# Fitting a minibinder to a PemK-like protein

How do you cover a greasy patch that has charged side chains all around it? That is the problem posed by our target, a PemK-like family protein from Synechococcales, where phenylalanines share a surface with arginines, serines and exposed backbone.

Here is the target: MLSRYDIVLVAFPFTDGPAAKPRPALVITTSDRHGDVLLAFISSNVSGPIARDELDIPSEHPGFSDTGLKTSSRLRLSRMTTLAMPLVKRRIGRLPLALQTDCQQVLQRVICGQS

And here is our starting binder, 90 residues long: MSKLSEEDKKELLRLLEEAEKSLSKNPAEYHRNKRKLKRFLRKIIRELSKNPIQSPEVWYIRFFLEDYLDEDYYEAKDAIDDMMKVVKKQ

Computed backbone of the complex, before any changes:
């Protein structure tokens, strides 16, 4: 059962080759009734200044090992999509509690329009 | 998948082919072609992503932009080949 702030590996429905390497994403919410999941984008590209809609997950963070990520990463919370649950291949970890609080604040700005 | 105009599909395929051909030949040429491809994809994303909820196709393009093209040779080649297949299905 997936929960908000789980970190998962996802595949895409329109790719069918071995080249479609699954990538990490953050679970924002699930719909058991509709069998889908709302996800936020995780990138391994941490270059450049962090934007208002972003949150860093540095490999130095005390809870980094709980994420299942291999390297410092950046959440891009203005970049969300809904995928069918079977496209979530496995759960690899969870966002640490301290970062969940920061993530909630960014999500409020992105979703509720606070700029 | 398929909110791209026919002109954009043609240009995207051209850029993907250039990147694929240069990938094994010349690192400097690949770097230039990768930059052109990324610039074009950013243009497409700006037109398609005016709000926080984005289609799975836009998400795929974003992973391509930010991760796949910067992987090693085998990963980058597989990703480029995969995107060409995806675009051609449209």
């Amino acid at each position: 059962m997936l929960s908000r702030y789980d970190i998962v590996l996802v595949a895409f429905p329109f790719t069918d080759g071995p080249a479609a390497k699954p990538r990490p994403a953050l679970v924002i919410t699930t719909s058991d009734r509709h069998g889908d999941v709302l996800l936020a984008f995780i990138s391994s590209n941490v270059s450049g200044p962090i934007a208002r809609d972003e949150l860093d997950i540095p490999s130095e963070h005390p809870g980094f090992s709980d994420t299942g990520l291999k390297t410092s990463s950046r959440l891009r919370l203005s970049r969300m999509t809904t995928l069918a649950m079977p496209l979530v291949k496995r759960r690899i970890g969870r966002l640490p509690l301290a970062l969940q609080t920061d993530c909630q604040q960014v999500l409020q700005r992105v979703i509720c329009g606070q700029s | 998948m398929s909110k791209l105009s026919e002109e954009d599909k043609k240009e995207l395929l051209r850029l993907l082919e250039e990147a694929e051909k240069s990938l094994s030949k010349n690192p400097a040429e690949y770097h230039r072609n990768k930059r052109k491809l990324k610039r074009f994809l950013r243009k497409i994303i700006r037109e398609l992503s005016k709000n926080p909820i984005q289609s799975p196709e836009v998400w795929y393009i974003r992973f391509f932009l930010e991760d796949y093209l910067d992987e090693d040779y085998y990963e980058a080649k597989d990703a480029i080949d995969d995107m060409m297949k995806v675009v051609k299905k449209q």

Every structure and binding verdict here comes from computation, with nothing measured. We compare each mutant with the reference, the best design so far, and carry its swaps forward only if it improves on that design.

At the outset, the binder's third helix lies across target F12 and F41. The preceding loop hydrogen-bonds to the backbone of target M80, and the fourth helix meets the target loop around T15.

## S55A/D78L

With S55A/D78L, the binder's predicted affinity stays about where it was. Binder loop position 55 only grazes target T81, before and after. In the fourth helix, D78 rests against target A19, whereas leucine just brushes A20. Both positions look peripheral.

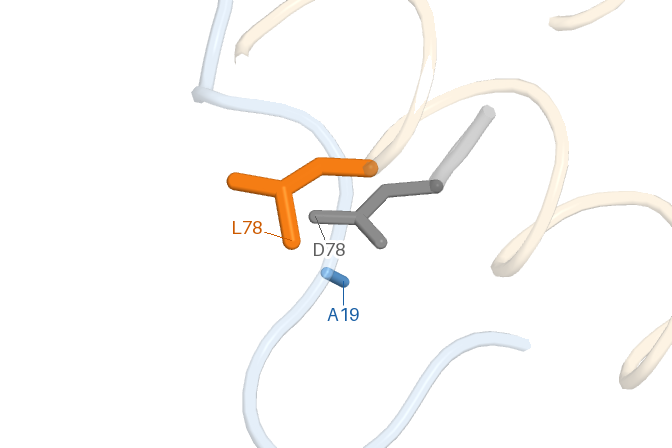
D78L near target A19, with the old side chain gray, the new one orange and target residues blue. Here and below, any dashes link polar atoms that lie close in one sampled model; the text goes by what most predictions agree on, which may be fewer bonds.

## E57D/Y60L

The computed verdict on E57D/Y60L is weaker binding. In the reference, binder E57 lies against target F14, and Y60 covers target F12, F14 and T15. The mutant cannot be placed reliably. Shorter side chains may cover this loop less well, but we cannot separate the swaps.

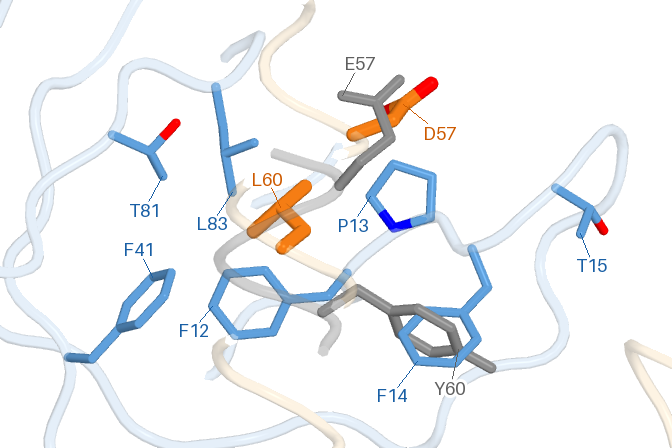
E57D and Y60L beside target F12, F14 and T15.

## M1Y/D67N

With M1Y/D67N in place, the binder is predicted to underperform the reference. Binder M1 has no lasting contact, while D67 touches target R23 and hydrogen-bonds to S44. Losing a negative charge near arginine is a plausible cause, though the mutant gives no dependable structure to check.

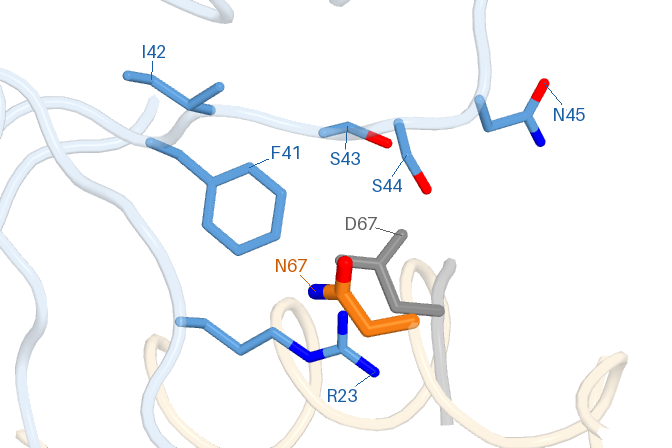
D67N laid onto the earlier design's pose, near target R23, S43 and S44.

## Y68M

With Y68M, modelled affinity is essentially unchanged. Methionine keeps the packing against target R23 but gives up tyrosine's hydrogen bond to the backbone of target K21. Meanwhile, binder E75 gains a salt bridge to that lysine, which may compensate.

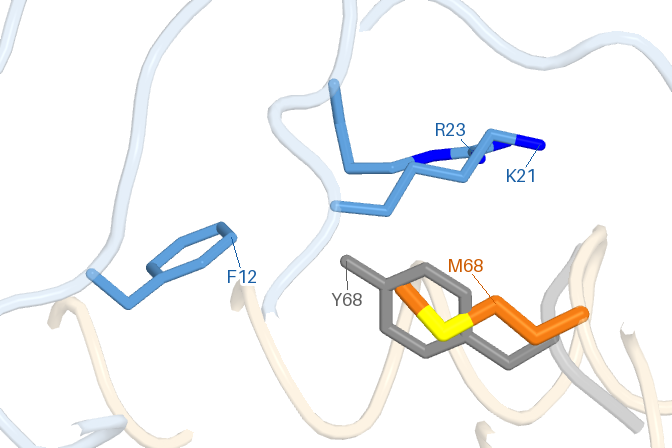
Y68M with target F12, K21 and R23.

## W59T

For W59T, the prediction is worsened binding. The binder's tryptophan nestles among target F12, A25, L39, A40, F41, R79, M80 and T81. With threonine, no convincing complex emerges. A small, polar side chain probably leaves too much of this pocket empty.

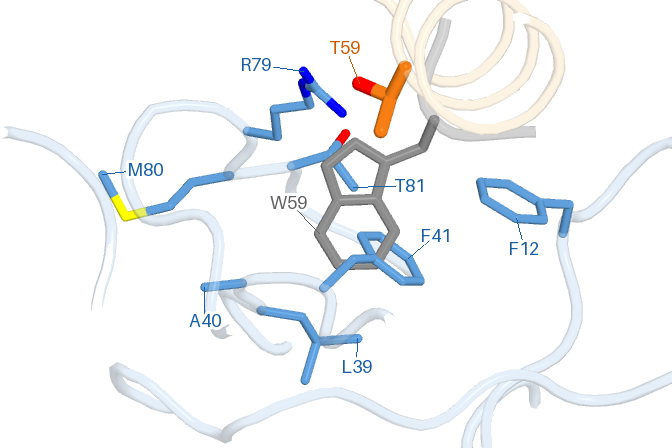
W59T among target F12, L39, F41 and M80.

## E66K/E75N

Carrying E66K/E75N, the binder is expected to fall far short of the reference. Binder E66 packs against target F41, hydrogen-bonds to S43 and pairs with R76, while binder E75 only skims target K21. The mutant's placement is uncertain, but lysine facing R76 would plausibly turn attraction into repulsion.

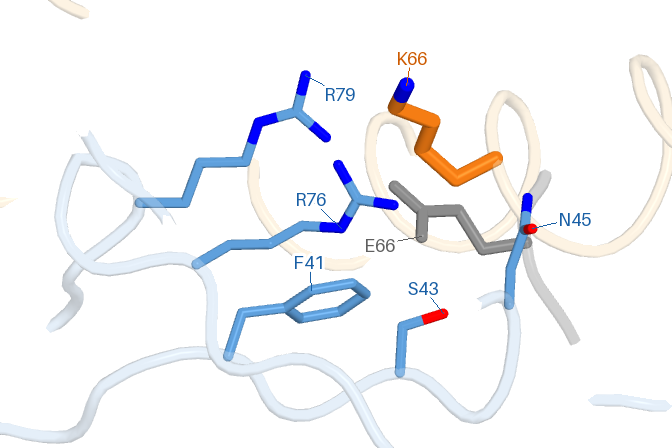
E66K near target F41, S43 and R76.

## W59F/D67E

With W59F/D67E, predicted affinity rises. Phenylalanine keeps most of tryptophan's pocket contacts. Glutamate, a carbon longer than aspartate, retains the hydrogen bonds to target S44 and adds a hydrogen bond to S43 and a salt bridge with R23. That reach may explain the gain, although neither swap is tested alone. Both enter the reference.

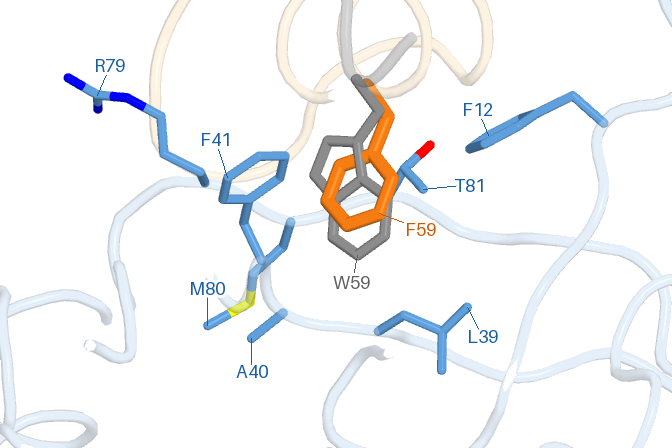
W59F among target F12, F41, M80 and T81.

## Q54R/F59V

The computed verdict on Q54R/F59V is much weaker binding. Binder Q54 lies against target R79, and F59 occupies the pocket by target F12 and F41. No trustworthy arrangement is found for the mutant. Arginine could repel R79, valine could underfill the pocket, or both.

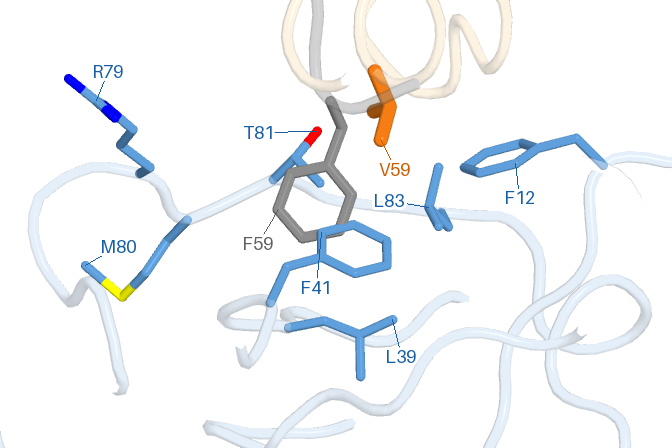
F59V with target F12, F41 and M80.

## E71N

With E71N, the binder is predicted to trail the reference. Binder E71 forms a salt bridge from its loop to target R23, whereas neutral asparagine holds no steady contact. Some packing by binder F59, M63's predecessor F63 and Y68 also goes, suggesting that the charge helps seat the helix.

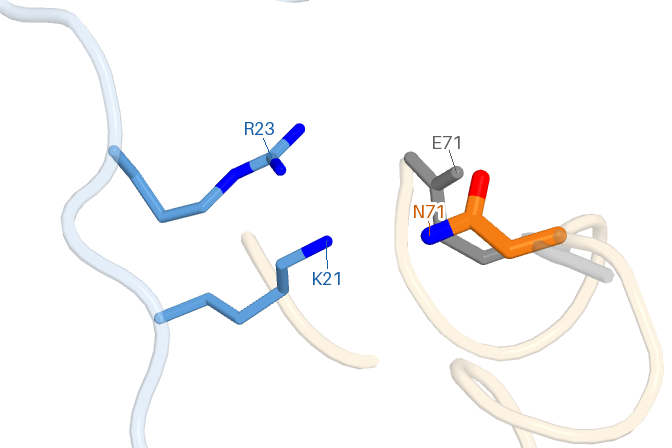
E71N beside target K21 and R23.

## F63W

For F63W, modelled binding worsens. Tryptophan touches the same target residues as phenylalanine: V10, F12, R23 and F41. But look at the neighbors. Binder F59 loses its packing against target L39, and binder E67 against target S43. The larger ring may be nudging the helix out of place.

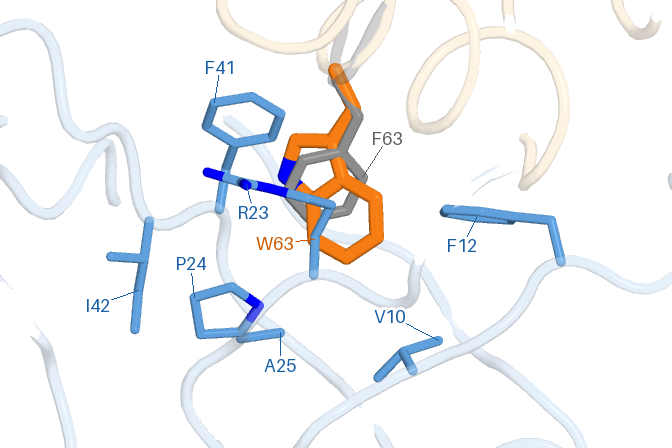
F63W against target V10, F12, R23 and F41.

## F63M/Y68M

With F63M/Y68M in place, the binder is predicted to outbind the reference by a wide margin, and we keep both swaps. Binder M63 retains target F12, R23 and F41 but loses V10, while M68 keeps only target R23. The contacts alone do not explain the gain; perhaps flexible methionine fits more comfortably. Y68M alone makes little difference in the starting design, which hints at position 63, but the background has changed.

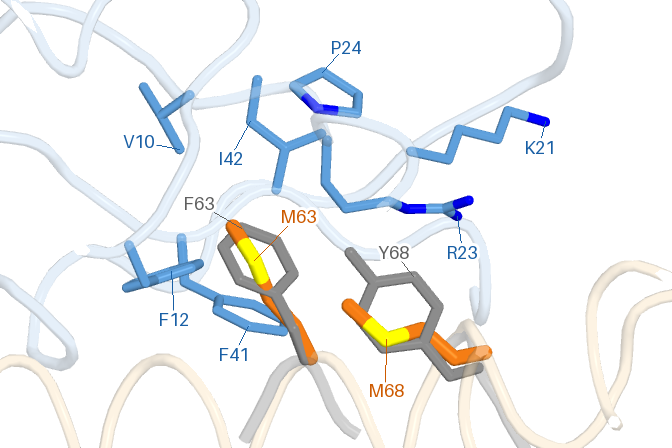
F63M and Y68M near target F12, K21, R23 and F41.

## E67S/K89M

With E67S/K89M, expected affinity falls sharply. Binder E67 hydrogen-bonds to target S43 and S44, and binder K89 pairs with target D16. The mutant has no reliable placement. Serine is probably too short to keep those bonds, and methionine cannot form a salt bridge.

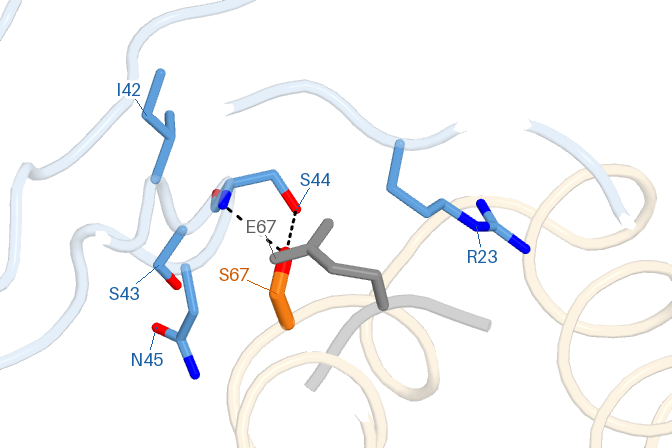
E67S beside target R23, S43 and S44.

## N51D/M63Q

The prediction for N51D/M63Q is greatly worsened binding. Binder position 51 loses its hydrogen bond to target R79. Glutamine at 63 still touches target F12, R23 and F41, but sets a polar amide against aromatic rings, where shedding water may be costly. Either swap could contribute.

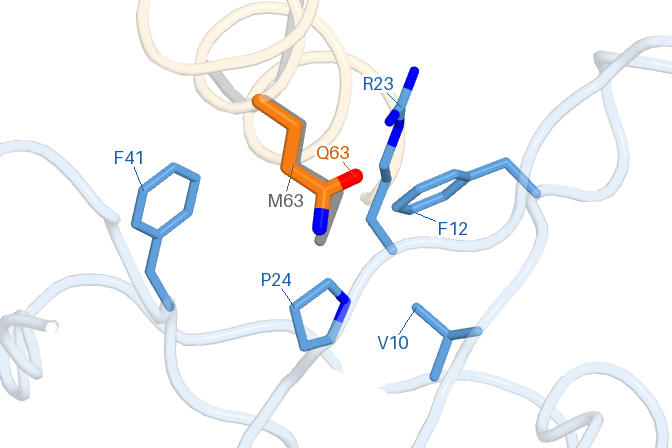
M63Q among target F12, R23 and F41.

## P56L/K85F

Carrying P56L/K85F, the binder is computed to lag far behind the reference. Leucine extends proline's contact with target L83 to F12, P13 and F14, and binder position 85 newly reaches target D16. Yet binder N51 and Q54 lose contacts with target R79. Replacing a rigid proline may disturb the preceding loop, so added contacts need not mean a better fit.

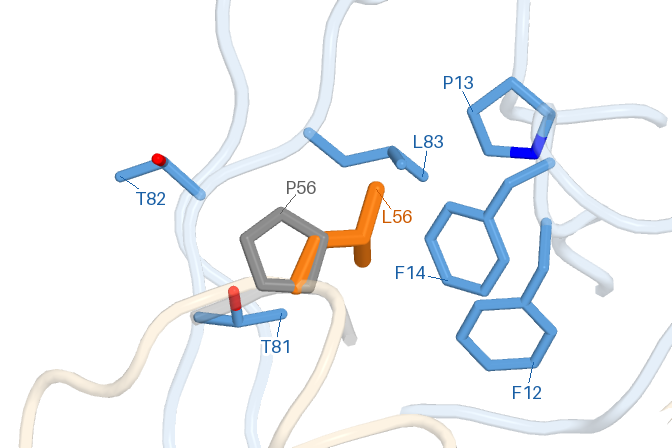
P56L with target F12, P13, F14 and L83.

## Q54R/E57R

With Q54R/E57R, predicted affinity drops steeply. Binder Q54 and E57 rest on target R79 and F14, respectively, and the mutant yields no credible complex. Both mutants containing Q54R fare badly, consistent with repulsion from R79, though each carries another swap.

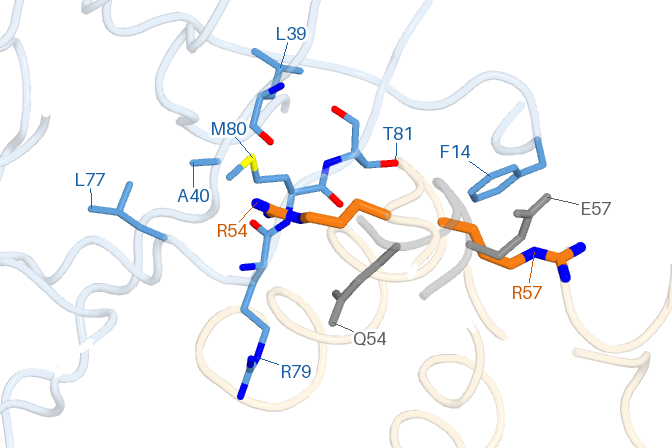
Q54R and E57R laid onto the earlier design's pose, near target F14, R79 and M80.

## P52F/E66T

The modelled verdict on P52F/E66T is far weaker binding. Phenylalanine adds packing against target I111, but position 52 loses its backbone hydrogen bond with target M80. Threonine at 66 gives up the salt bridge to target R76 and the hydrogen bond to S43. These losses probably outweigh the added packing.

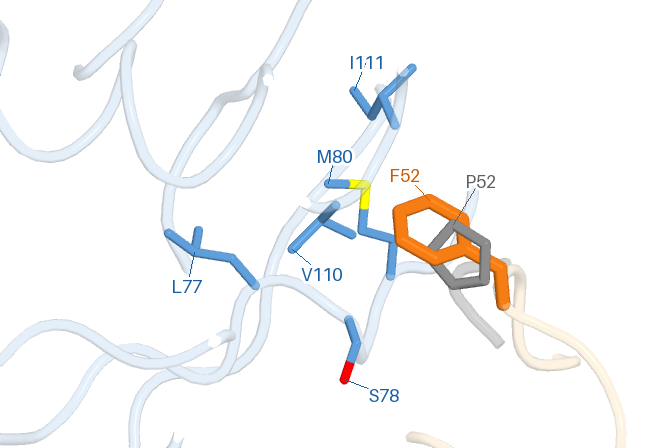
P52F beside target S78, M80, V110 and I111.

## R62Q

With R62Q in place, the binder is predicted to outbind the reference. Binder R62 holds a positive charge close to target R79. Glutamine keeps the packing against target F41 and R79 and replaces that likely repulsion with a hydrogen bond. This swap stands alone, so it earns the credit and joins the reference.

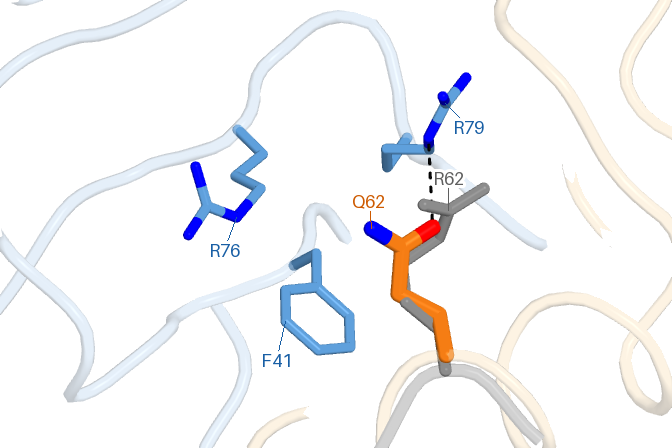
R62Q with target F41, R76 and R79.

## Q62E/D82A

With Q62E/D82A, computed affinity falls. Glutamate does form a salt bridge with target R79, but binder E66 loses packing against target R76. Binder position 82 makes only glancing contact either way. Neighboring glutamates may interfere with each other, or D82A may matter; the contacts do not settle it.

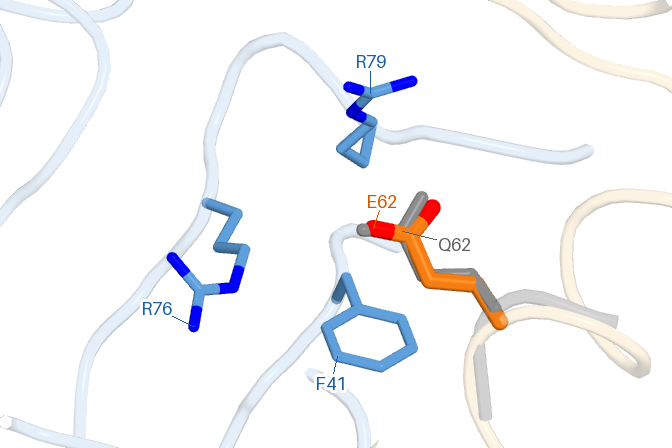
Q62E near target F41, R76 and R79.

## E57D/E66G

For E57D/E66G, predicted binding is much worse. Aspartate shortens the side chain lying on target F14. Glycine removes the one engaging target F41, S43 and R76, and may also loosen the helix. The mutant's position is too uncertain to tell us more.

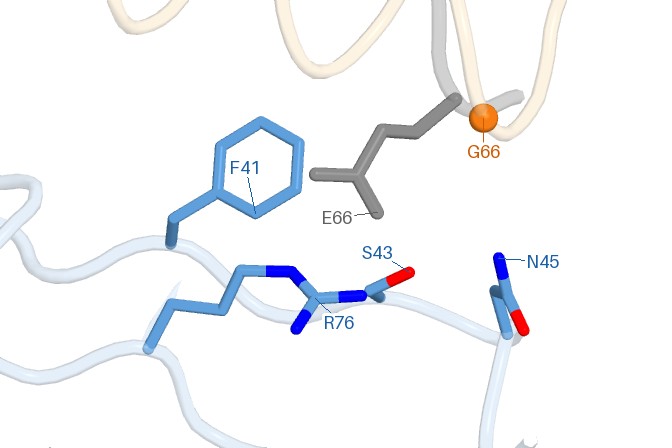
E66G laid onto the earlier design's pose, near target F41, S43 and R76.

## W59F/R62Q/F63M/D67E/Y68M together

These swaps give our best design, predicted to bind far better than the start, with a confidently modelled interface.

Here is its sequence: MSKLSEEDKKELLRLLEEAEKSLSKNPAEYHRNKRKLKRFLRKIIRELSKNPIQSPEVFYIQMFLEEMLDEDYYEAKDAIDDMMKVVKKQ

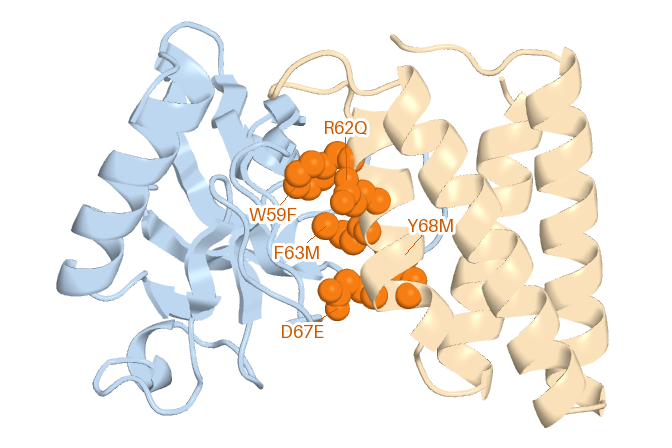
The final complex, with the target pale blue, the binder pale orange and side chains that differ from the start as orange spheres.

So what does this target want? At the center, the predictions favor an aromatic ring at binder position 59 and a flexible, nonpolar side chain at 63, both against target F12 and F41. The best design flanks them with Y60 and M68.

Around that core, they favor glutamates at binder positions 66, 67 and 71, facing target R76, S43/S44 and R23, respectively. They also favor neutral glutamine at 62, beside target R79, and a binder loop at 52 to 54 that keeps its backbone bonds to target M80.

They disfavor small side chains at 59, extra bulk or polarity at 63, loss of those glutamates, and positive charge near the target's arginines. Much of this rests on paired swaps, so the clearest lessons come from the single ones: W59T, R62Q, F63W and E71N.